A binder for this site on the probable acetyltransferase (a phosphonate metabolism protein) of Thermus thermophilus faced a mixed chemical problem. The surface consisted of loops in which aromatic rings lay among polar and charged groups, and covering such rings risks stripping water from their neighbours. All structures and binding outcomes described here were computed, not measured.

Target sequence: MPWPDPIVAPTARVRGSQLARYTCVGEESVLEESVLGDYSYVMERCFLQNAHLGRFVSVAAHVCLGAPEHPLDRPSTHHFTYRSAQYGLGEDGKAFFHWRGLQKVEVDHDVWIGHGAVVLAGVRIGRGAVVGAGSVVTRDVPPYRASGPTSPPWSTSSW

Starting design, a 65-residue helical minibinder: SKERLIAEIMHRYMEAANKQGLPPQPKFVFSVLEKMSEEELREALKIARNPRKLEAFVKKWRREN

Backbone model:
Amino acid sequence: MPWPDPIVAPTARVRGSQLARYTCVGEESVLEESVLGDYSYVMERCFLQNAHLGRFVSVAAHVCLGAPEHPLDRPSTHHFTYRSAQYGLGEDGKAFFHWRGLQKVEVDHDVWIGHGAVVLAGVRIGRGAVVGAGSVVTRDVPPYRASGPTSPPWSTSSW
Amino acid sequence: SKERLIAEIMHRYMEAANKQGLPPQPKFVFSVLEKMSEEELREALKIARNPRKLEAFVKKWRREN
């Protein structure tokens, strides 16, 4: 049902997640165990795992929220569709990977996350921050600051 | 309805801003749109896929109202 109910694209996969009013999830995006506050938008081809977004959060295309800190030993060229399966690699089916993958990513209100950014599990992004396109965010981002290789202007609350 | 117009404007704006790599101002834009008349919202809808034009339109409206 359209507004105020969430708009979830036909190819998106949403499991165990809570979507508030006026939210949108774009084509081919995967949301698992995640929360979107009012007016938060997730564009196409994103992967969100245990990501808790506040209100008015904008997630551009090809963003990964909740990535494990540990990359695969043998990355594949056909990789993007199999990221969730990759979390279980290793000898013990690995409690460490499951624990890291379950760590929450917190994205506070009015945050913009630029195209292609990767935010590791356990990271907290403060209100009004801008995460630059293509960034790999490994530590918490304070409010009203850019993170990553570019610093686009803040224009929401600080606008 | 006004709510439906606002939601469609916001959707077009957010999609376009993100595709162009422009940081959107969703809270600000929404706060001004909800004060507009239905006629004004229909004008905003025509330009909603151009984030810079929509933001300029909204800023002008706020200054004048």

Each trial mutated the best design so far, termed the reference, and was compared with it.

Trial 1 introduced R4→Q/Q25→I. Binder R4 had only grazed target W3, and loop residue Q25 had no persistent partner. The pair was predicted to weaken binding and was dropped. The variant could not be placed reliably on the target, which left the cause unresolved.

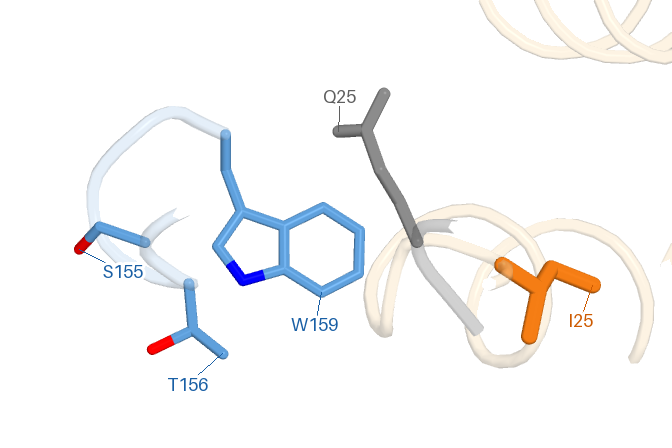
Q25→I near target S155, T156 and W159, with the old side chain gray, the new one orange and target residues blue. Each close-up shows one of several predicted models, with close polar atoms joined by dashes; the text counts only contacts that most of the models share.

Trial 2 combined Q25→R/K27→E. Binder Q25 had been free, while K27, in helix 2, lay against target F56 and formed a salt bridge with target D110. With both mutations present, the modelled hold tightened greatly, and the variant became the reference. R25 paired with target D110 and rested on target W154 and W159. E27 stayed on F56, gained a salt bridge to target R127 and made a backbone hydrogen bond to D110, despite their like charges. The rearranged ion pairs and added aromatic contact plausibly helped, but neither mutation could be credited alone.

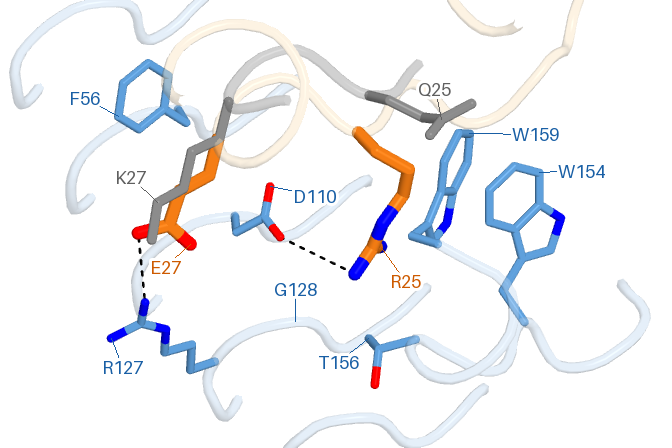
Q25→R/K27→E among target F56, D110, R127, W154 and W159.

Trial 3 tested M10→Y/P26→K. Binder M10, in helix 1, had contacted target Y39 and F56, and P26, in helix 2, had shared F56. The variant showed a large loss in predicted affinity and was discarded. No dependable pose emerged. A bulky ring and a new charge may have been hard to fit against this aromatic patch.

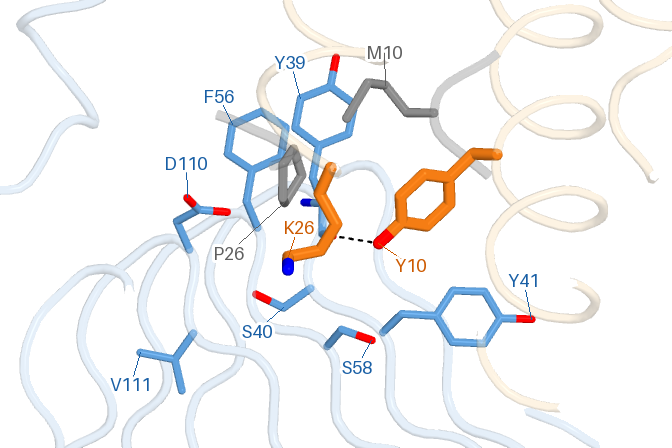
M10→Y/P26→K beside target Y39, Y41, F56 and D110.

Trial 4 made L22→W/E55→D. Binder loop residue L22 had brushed target W112, and E55, in helix 4, had leaned on target W159. Carrying both mutations, the modelled complex appeared less stable than the reference, which was retained. Neither new residue held a lasting contact, and binder P24 left target S58, so reduced packing was a possible cause.

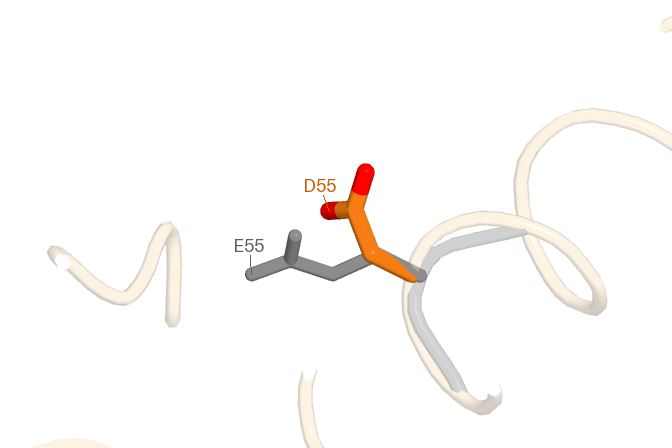
E55→D, with the old binder laid onto the new pose and no target residue near enough to draw.

Trial 5 changed the same neighbour of target W159 on its own, as E55→R. With this mutation, the binder was expected to bind less tightly, and glutamate stayed. The arginine still lay against W159, so the contacts did not explain the loss.

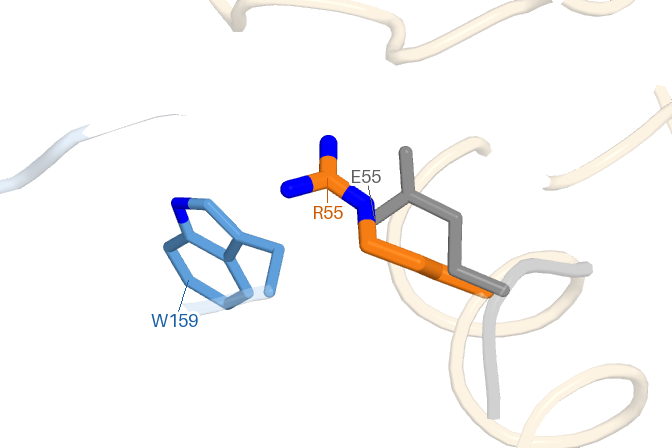
E55→R beside target W159.

For trial 6, the E3→L variant was built from the reference, in which E3 of helix 1 had packed against and hydrogen-bonded to target Y22. It was predicted to be much the weaker binder and was set aside. Its placement was uncertain, but leucine's side chain cannot form a hydrogen bond, which may have loosened this end of the helix.

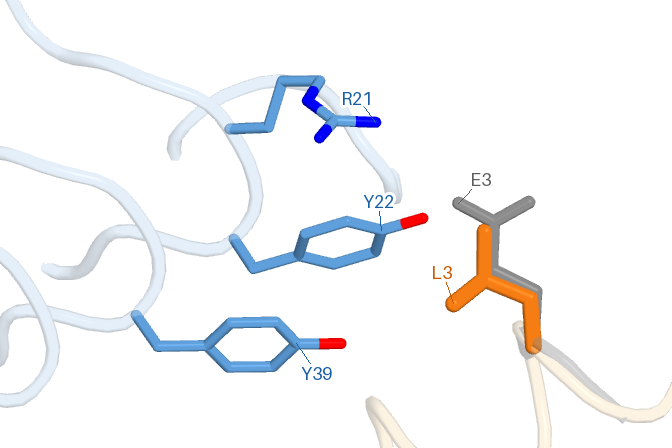
E3→L laid onto the earlier design's pose, near target R21, Y22 and Y39.

Trial 7 introduced P23→Y/F28→V. Binder loop residue P23 had rested on target W112 and W154, and F28, in helix 2, on target W159. The pair was predicted to weaken binding sharply and was not kept. Y23 contacted target W112 and V130, and binder V28, V29 and V58 all reached W159. In helix 1, however, M10, E15 and N18 lost their packing against target F56, Y41 and A60, respectively. The new contacts apparently failed to repay these losses.

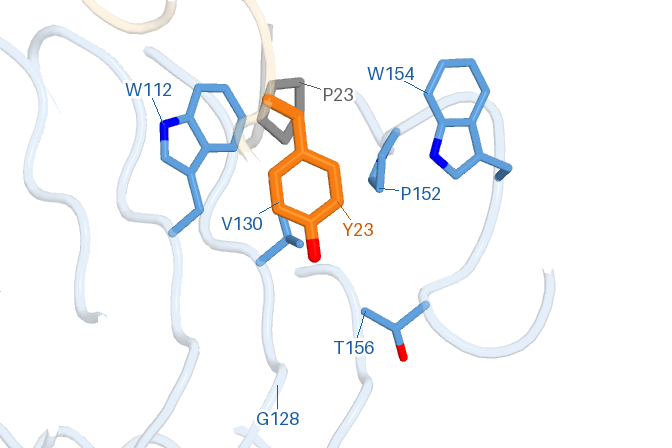
P23→Y among target W112, V130, P152 and W154.

Trial 8 made A7→P in helix 1, where alanine had sat against target W3 and Y22. Provided the proline was present, the computed hold on the target tightened, and this design became the reference. P7 kept both partners, while binder E15 gained a hydrogen bond to target Y41 and binder P23 reached target V130. Proline usually disfavours helices, but here its ring may have suited the aromatic faces or adjusted how the helix was seated.

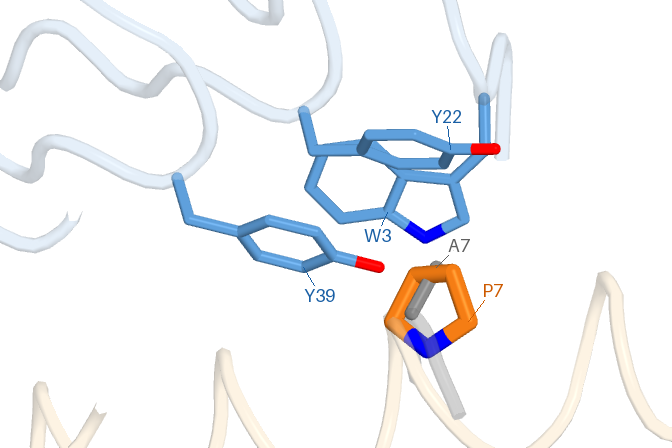
A7→P beside target W3, Y22 and Y39.

Trial 9 tested E8→M/R25→S. Binder E8, in helix 1, had skimmed target M1 and W3, and the only steady partner of R25 in this reference was target W159. The result was a large loss in computed affinity, and the reference stood. M8 found no partner, S25 scarcely reached target D110, and binder P23 and P24 lost contacts with target V130, W154 and S58. The long arginine may have steadied the loop, although its effect was not isolated.

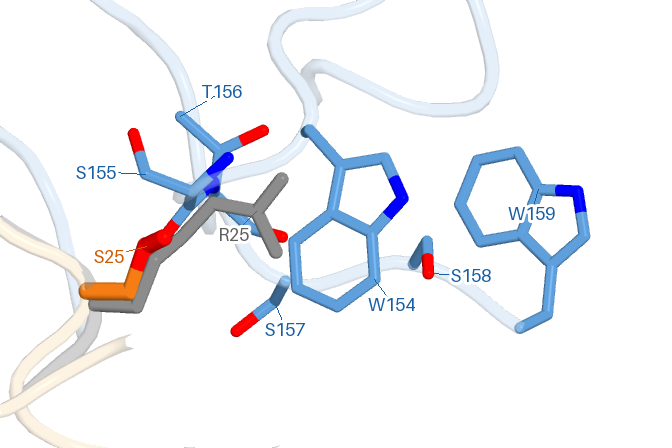
R25→S near the target segment from W154 to W159.

Trial 10 made E27→L, replacing the binder residue that had engaged target F56, D110 and R127. Carrying leucine, the modelled complex appeared about as stable as the reference, so E27 remained. L27 kept the packing on F56 and D110 without the salt bridge or hydrogen bond. Either packing mattered most here, or relief of the repulsion from D110 offset the lost bonds.

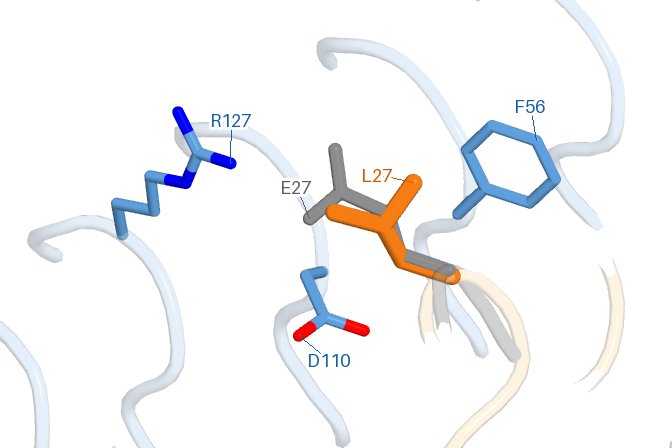
E27→L beside target F56, D110 and R127.

Trial 11 combined P23→N/P26→F. Binder P23 had contacted target W112, V130 and W154, and P26 had lain on target F56. With this pair, the binder was expected to bind far less tightly, and both prolines stayed. N23 retained only W112, and F26 met target W3, Y39 and Y41 in a shifted pose that separated binder M14 from target S58 and binder E15 from Y41. The prolines may have helped fix the binder's orientation.

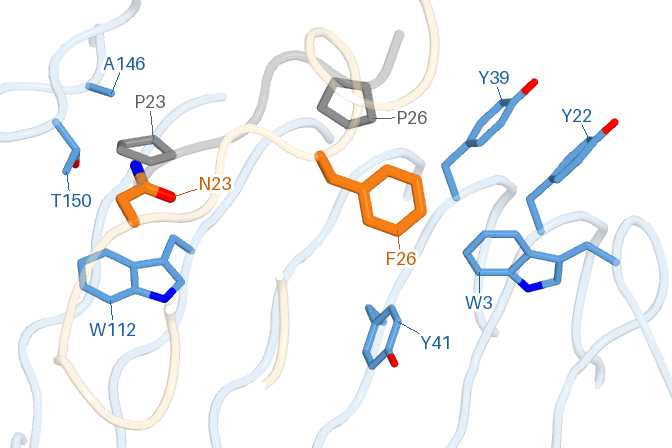
P23→N/P26→F with target W3, Y39, Y41 and W112.

For trial 12, M14→R was built into the reference, whose helix 1 methionine had lain against target Y41 and S58. The variant was much the weaker binder by prediction and was rejected. R14 hydrogen-bonded to S58 and to the backbone of target Y39 and V57, while binder N18 lost its bond to S58. The new bonds probably did not cover the cost of confining a large, charged group.

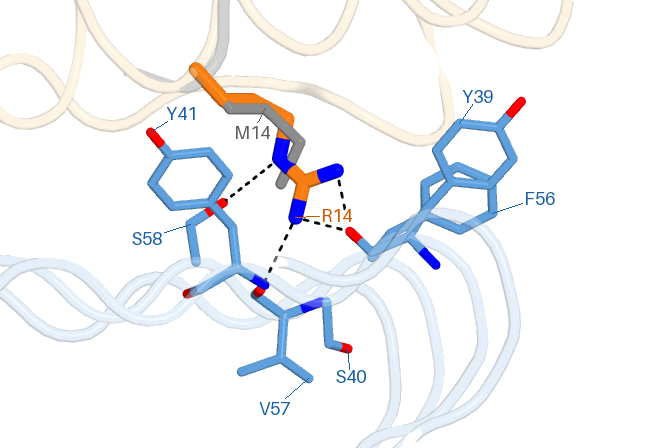
M14→R among target Y39, Y41, V57 and S58.

Trial 13 replaced the same methionine, next to target Y41 and S58, through M14→Q. The mutation was predicted to strengthen binding greatly and was carried forward. Q14 kept the Y41 packing and hydrogen-bonded to S58 and the backbone of target Y39. Binder N18 again lost its bond to S58, so that loss alone could not account for the arginine result. Glutamine seemed to satisfy the polar groups while remaining neutral and close to methionine in size.

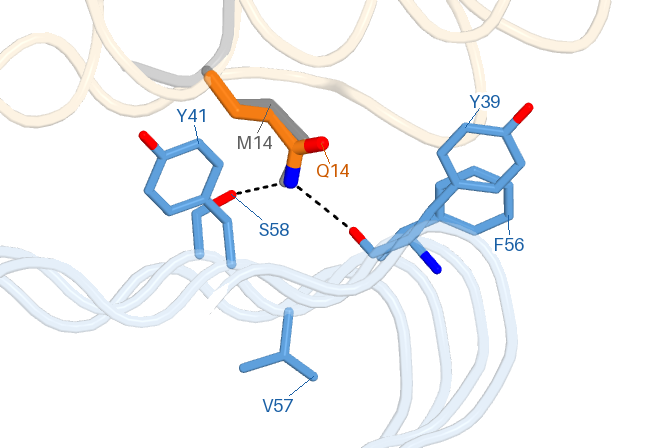
M14→Q among target Y39, Y41, V57 and S58.

Trial 14 made Q14→P, exchanging the glutamine that had linked target Y39, Y41 and S58. With proline present, the modelled hold loosened, and Q14 was retained. P14 made only glancing contact with Y41 and S58. It lacked the reach and the amide for the hydrogen bonds, and may also have strained the helix.

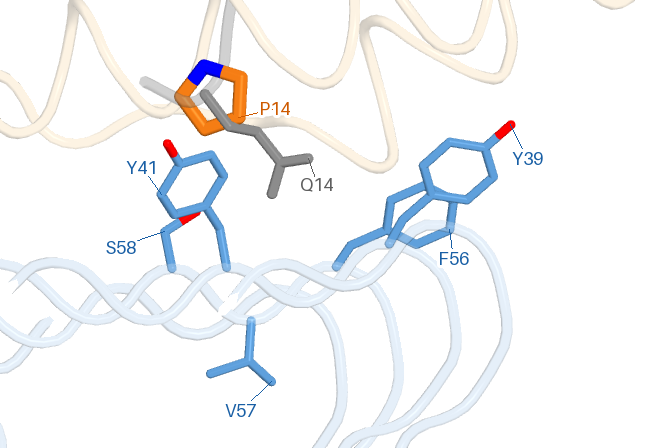
Q14→P near target Y39, Y41 and S58.

Trial 15 tested N18→D/P23→E. Binder N18, in helix 1, had contacted target M43 and A60 and hydrogen-bonded to target W112, while P23 had covered target W112 and V130. Predicted affinity fell steeply, and the pair was dropped. No reliable complex was obtained. Two carboxylates may have been too costly to strip of water on this largely nonpolar patch.

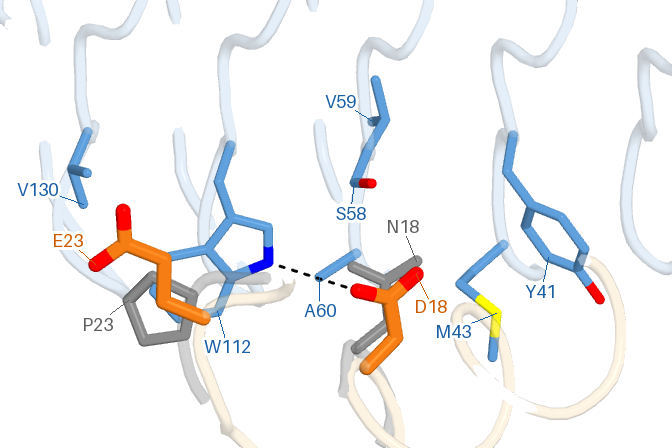
N18→D/P23→E with target M43, A60, W112 and V130.

Trial 16 introduced E8→R/E15→G in helix 1. Binder E8 by then rested on target W3, and E15 lay across target Y41 and M43 with a hydrogen bond to Y41. Carrying both mutations, the computed complex appeared less stable than the reference, which was kept. R8 preserved the W3 contact and binder H11 reached target C24, but G15 hardly met either former partner. Removing the E15 side chain was the likelier cause, though it was not tested separately.

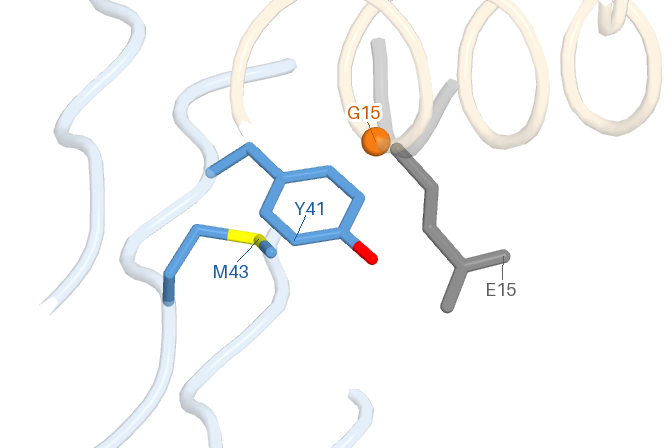
E15→G beside target Y41 and M43.

Trial 17 made F30→I in helix 2, where the binder's ring had sat against target Y39 and F56. With isoleucine, the binder was expected to bind much less tightly, and F30 stayed. I30 touched the same residues, but binder M10 lost contact with F56. A smaller, branched side chain probably filled this aromatic cluster less well.

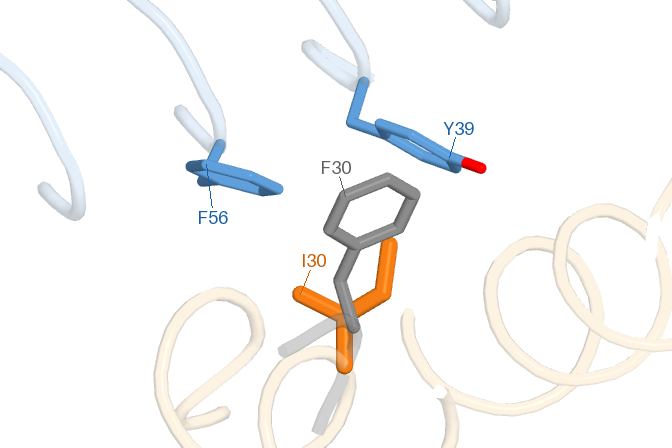
F30→I beside target Y39 and F56.

For trial 18, the N18→F variant was built from the reference, replacing the binder amide that had met target M43, A60 and W112. It was predicted to be by far the weaker binder and was discarded. F18 spread over those residues and target Y41, S58 and V59, but could not keep the hydrogen bond to W112. Binder E15 and K19 also left M43, and binder P24 left S58, suggesting that the ring displaced its neighbours.

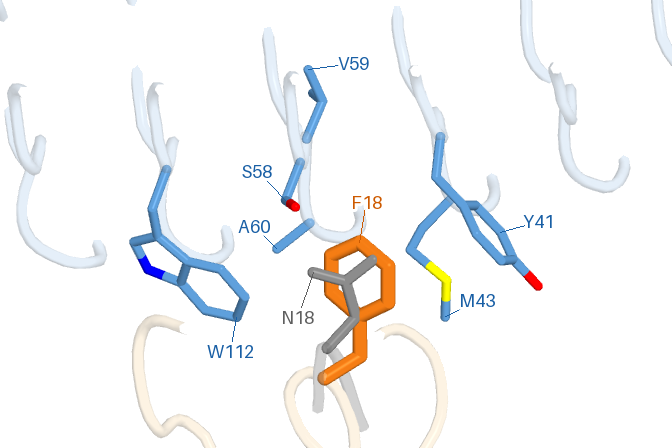
N18→F among target Y41, M43, S58, V59, A60 and W112.

Trial 19 tested F30→Y at the binder position facing target Y39 and F56. The mutation was predicted to leave binding essentially unchanged, and the reference stood. Y30 kept both contacts. Together with the isoleucine result, this suggested that the aromatic ring mattered and that a hydroxyl added little.

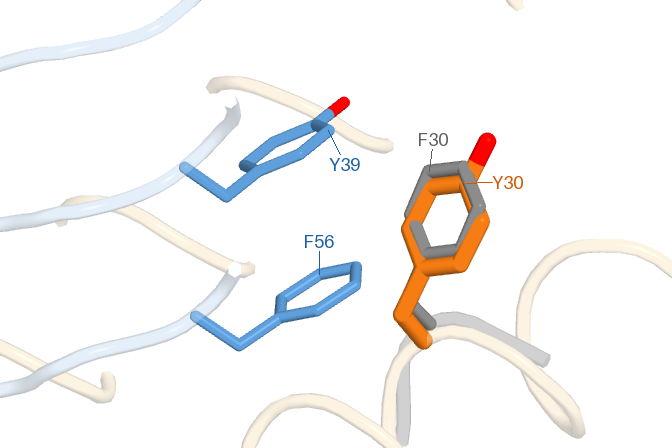
F30→Y beside target Y39 and F56.

The best design overall came from trial 13. It carried A7→P/M14→Q/Q25→R/K27→E, had a confidently modelled interface and was predicted to bind far more strongly than the starting design.

Final sequence: SKERLIPEIMHRYQEAANKQGLPPRPEFVFSVLEKMSEEELREALKIARNPRKLEAFVKKWRREN

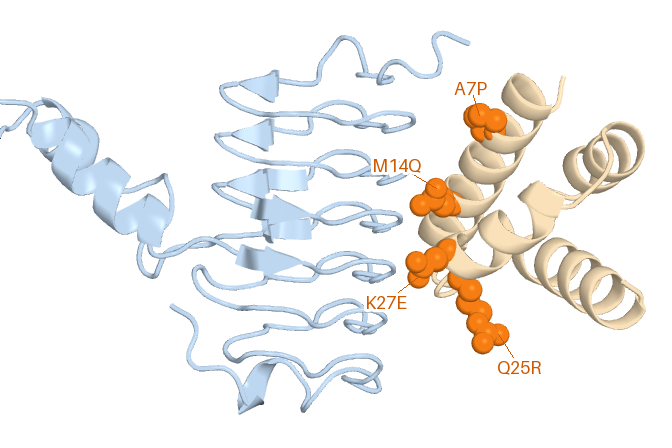
The final complex, with the target pale blue, the binder pale orange and side chains that differ from the start shown as orange spheres.

The predictions favored a binder that covered the target's aromatic loops with closely fitting side chains and met the polar groups between them with neutral amides. In helix 1, that meant proline at position 7 against target W3 and Y22, glutamine at 14 bonded to target S58 and the Y39 backbone, and asparagine at 18 bonded to target W112. Glutamates at 3 and 15, which could bond to target Y22 and Y41, also appeared worth keeping. In helix 2, position 30 called for an aromatic ring against target Y39 and F56, whereas position 27 accepted glutamate or leucine. Binder M10 and P26 on target F56, and P23 on target W112, were supported only by paired mutations. So was R25, which had no steady contact in the final model.

The predictions disfavored arginine or proline at binder position 14, a bulky ring at 18, acids at 18 and 23 together, and aspartate or arginine in place of E55. Extra contacts did not ensure a predicted gain, particularly when they brought a charge into a confined site or cost neighbouring residues their packing.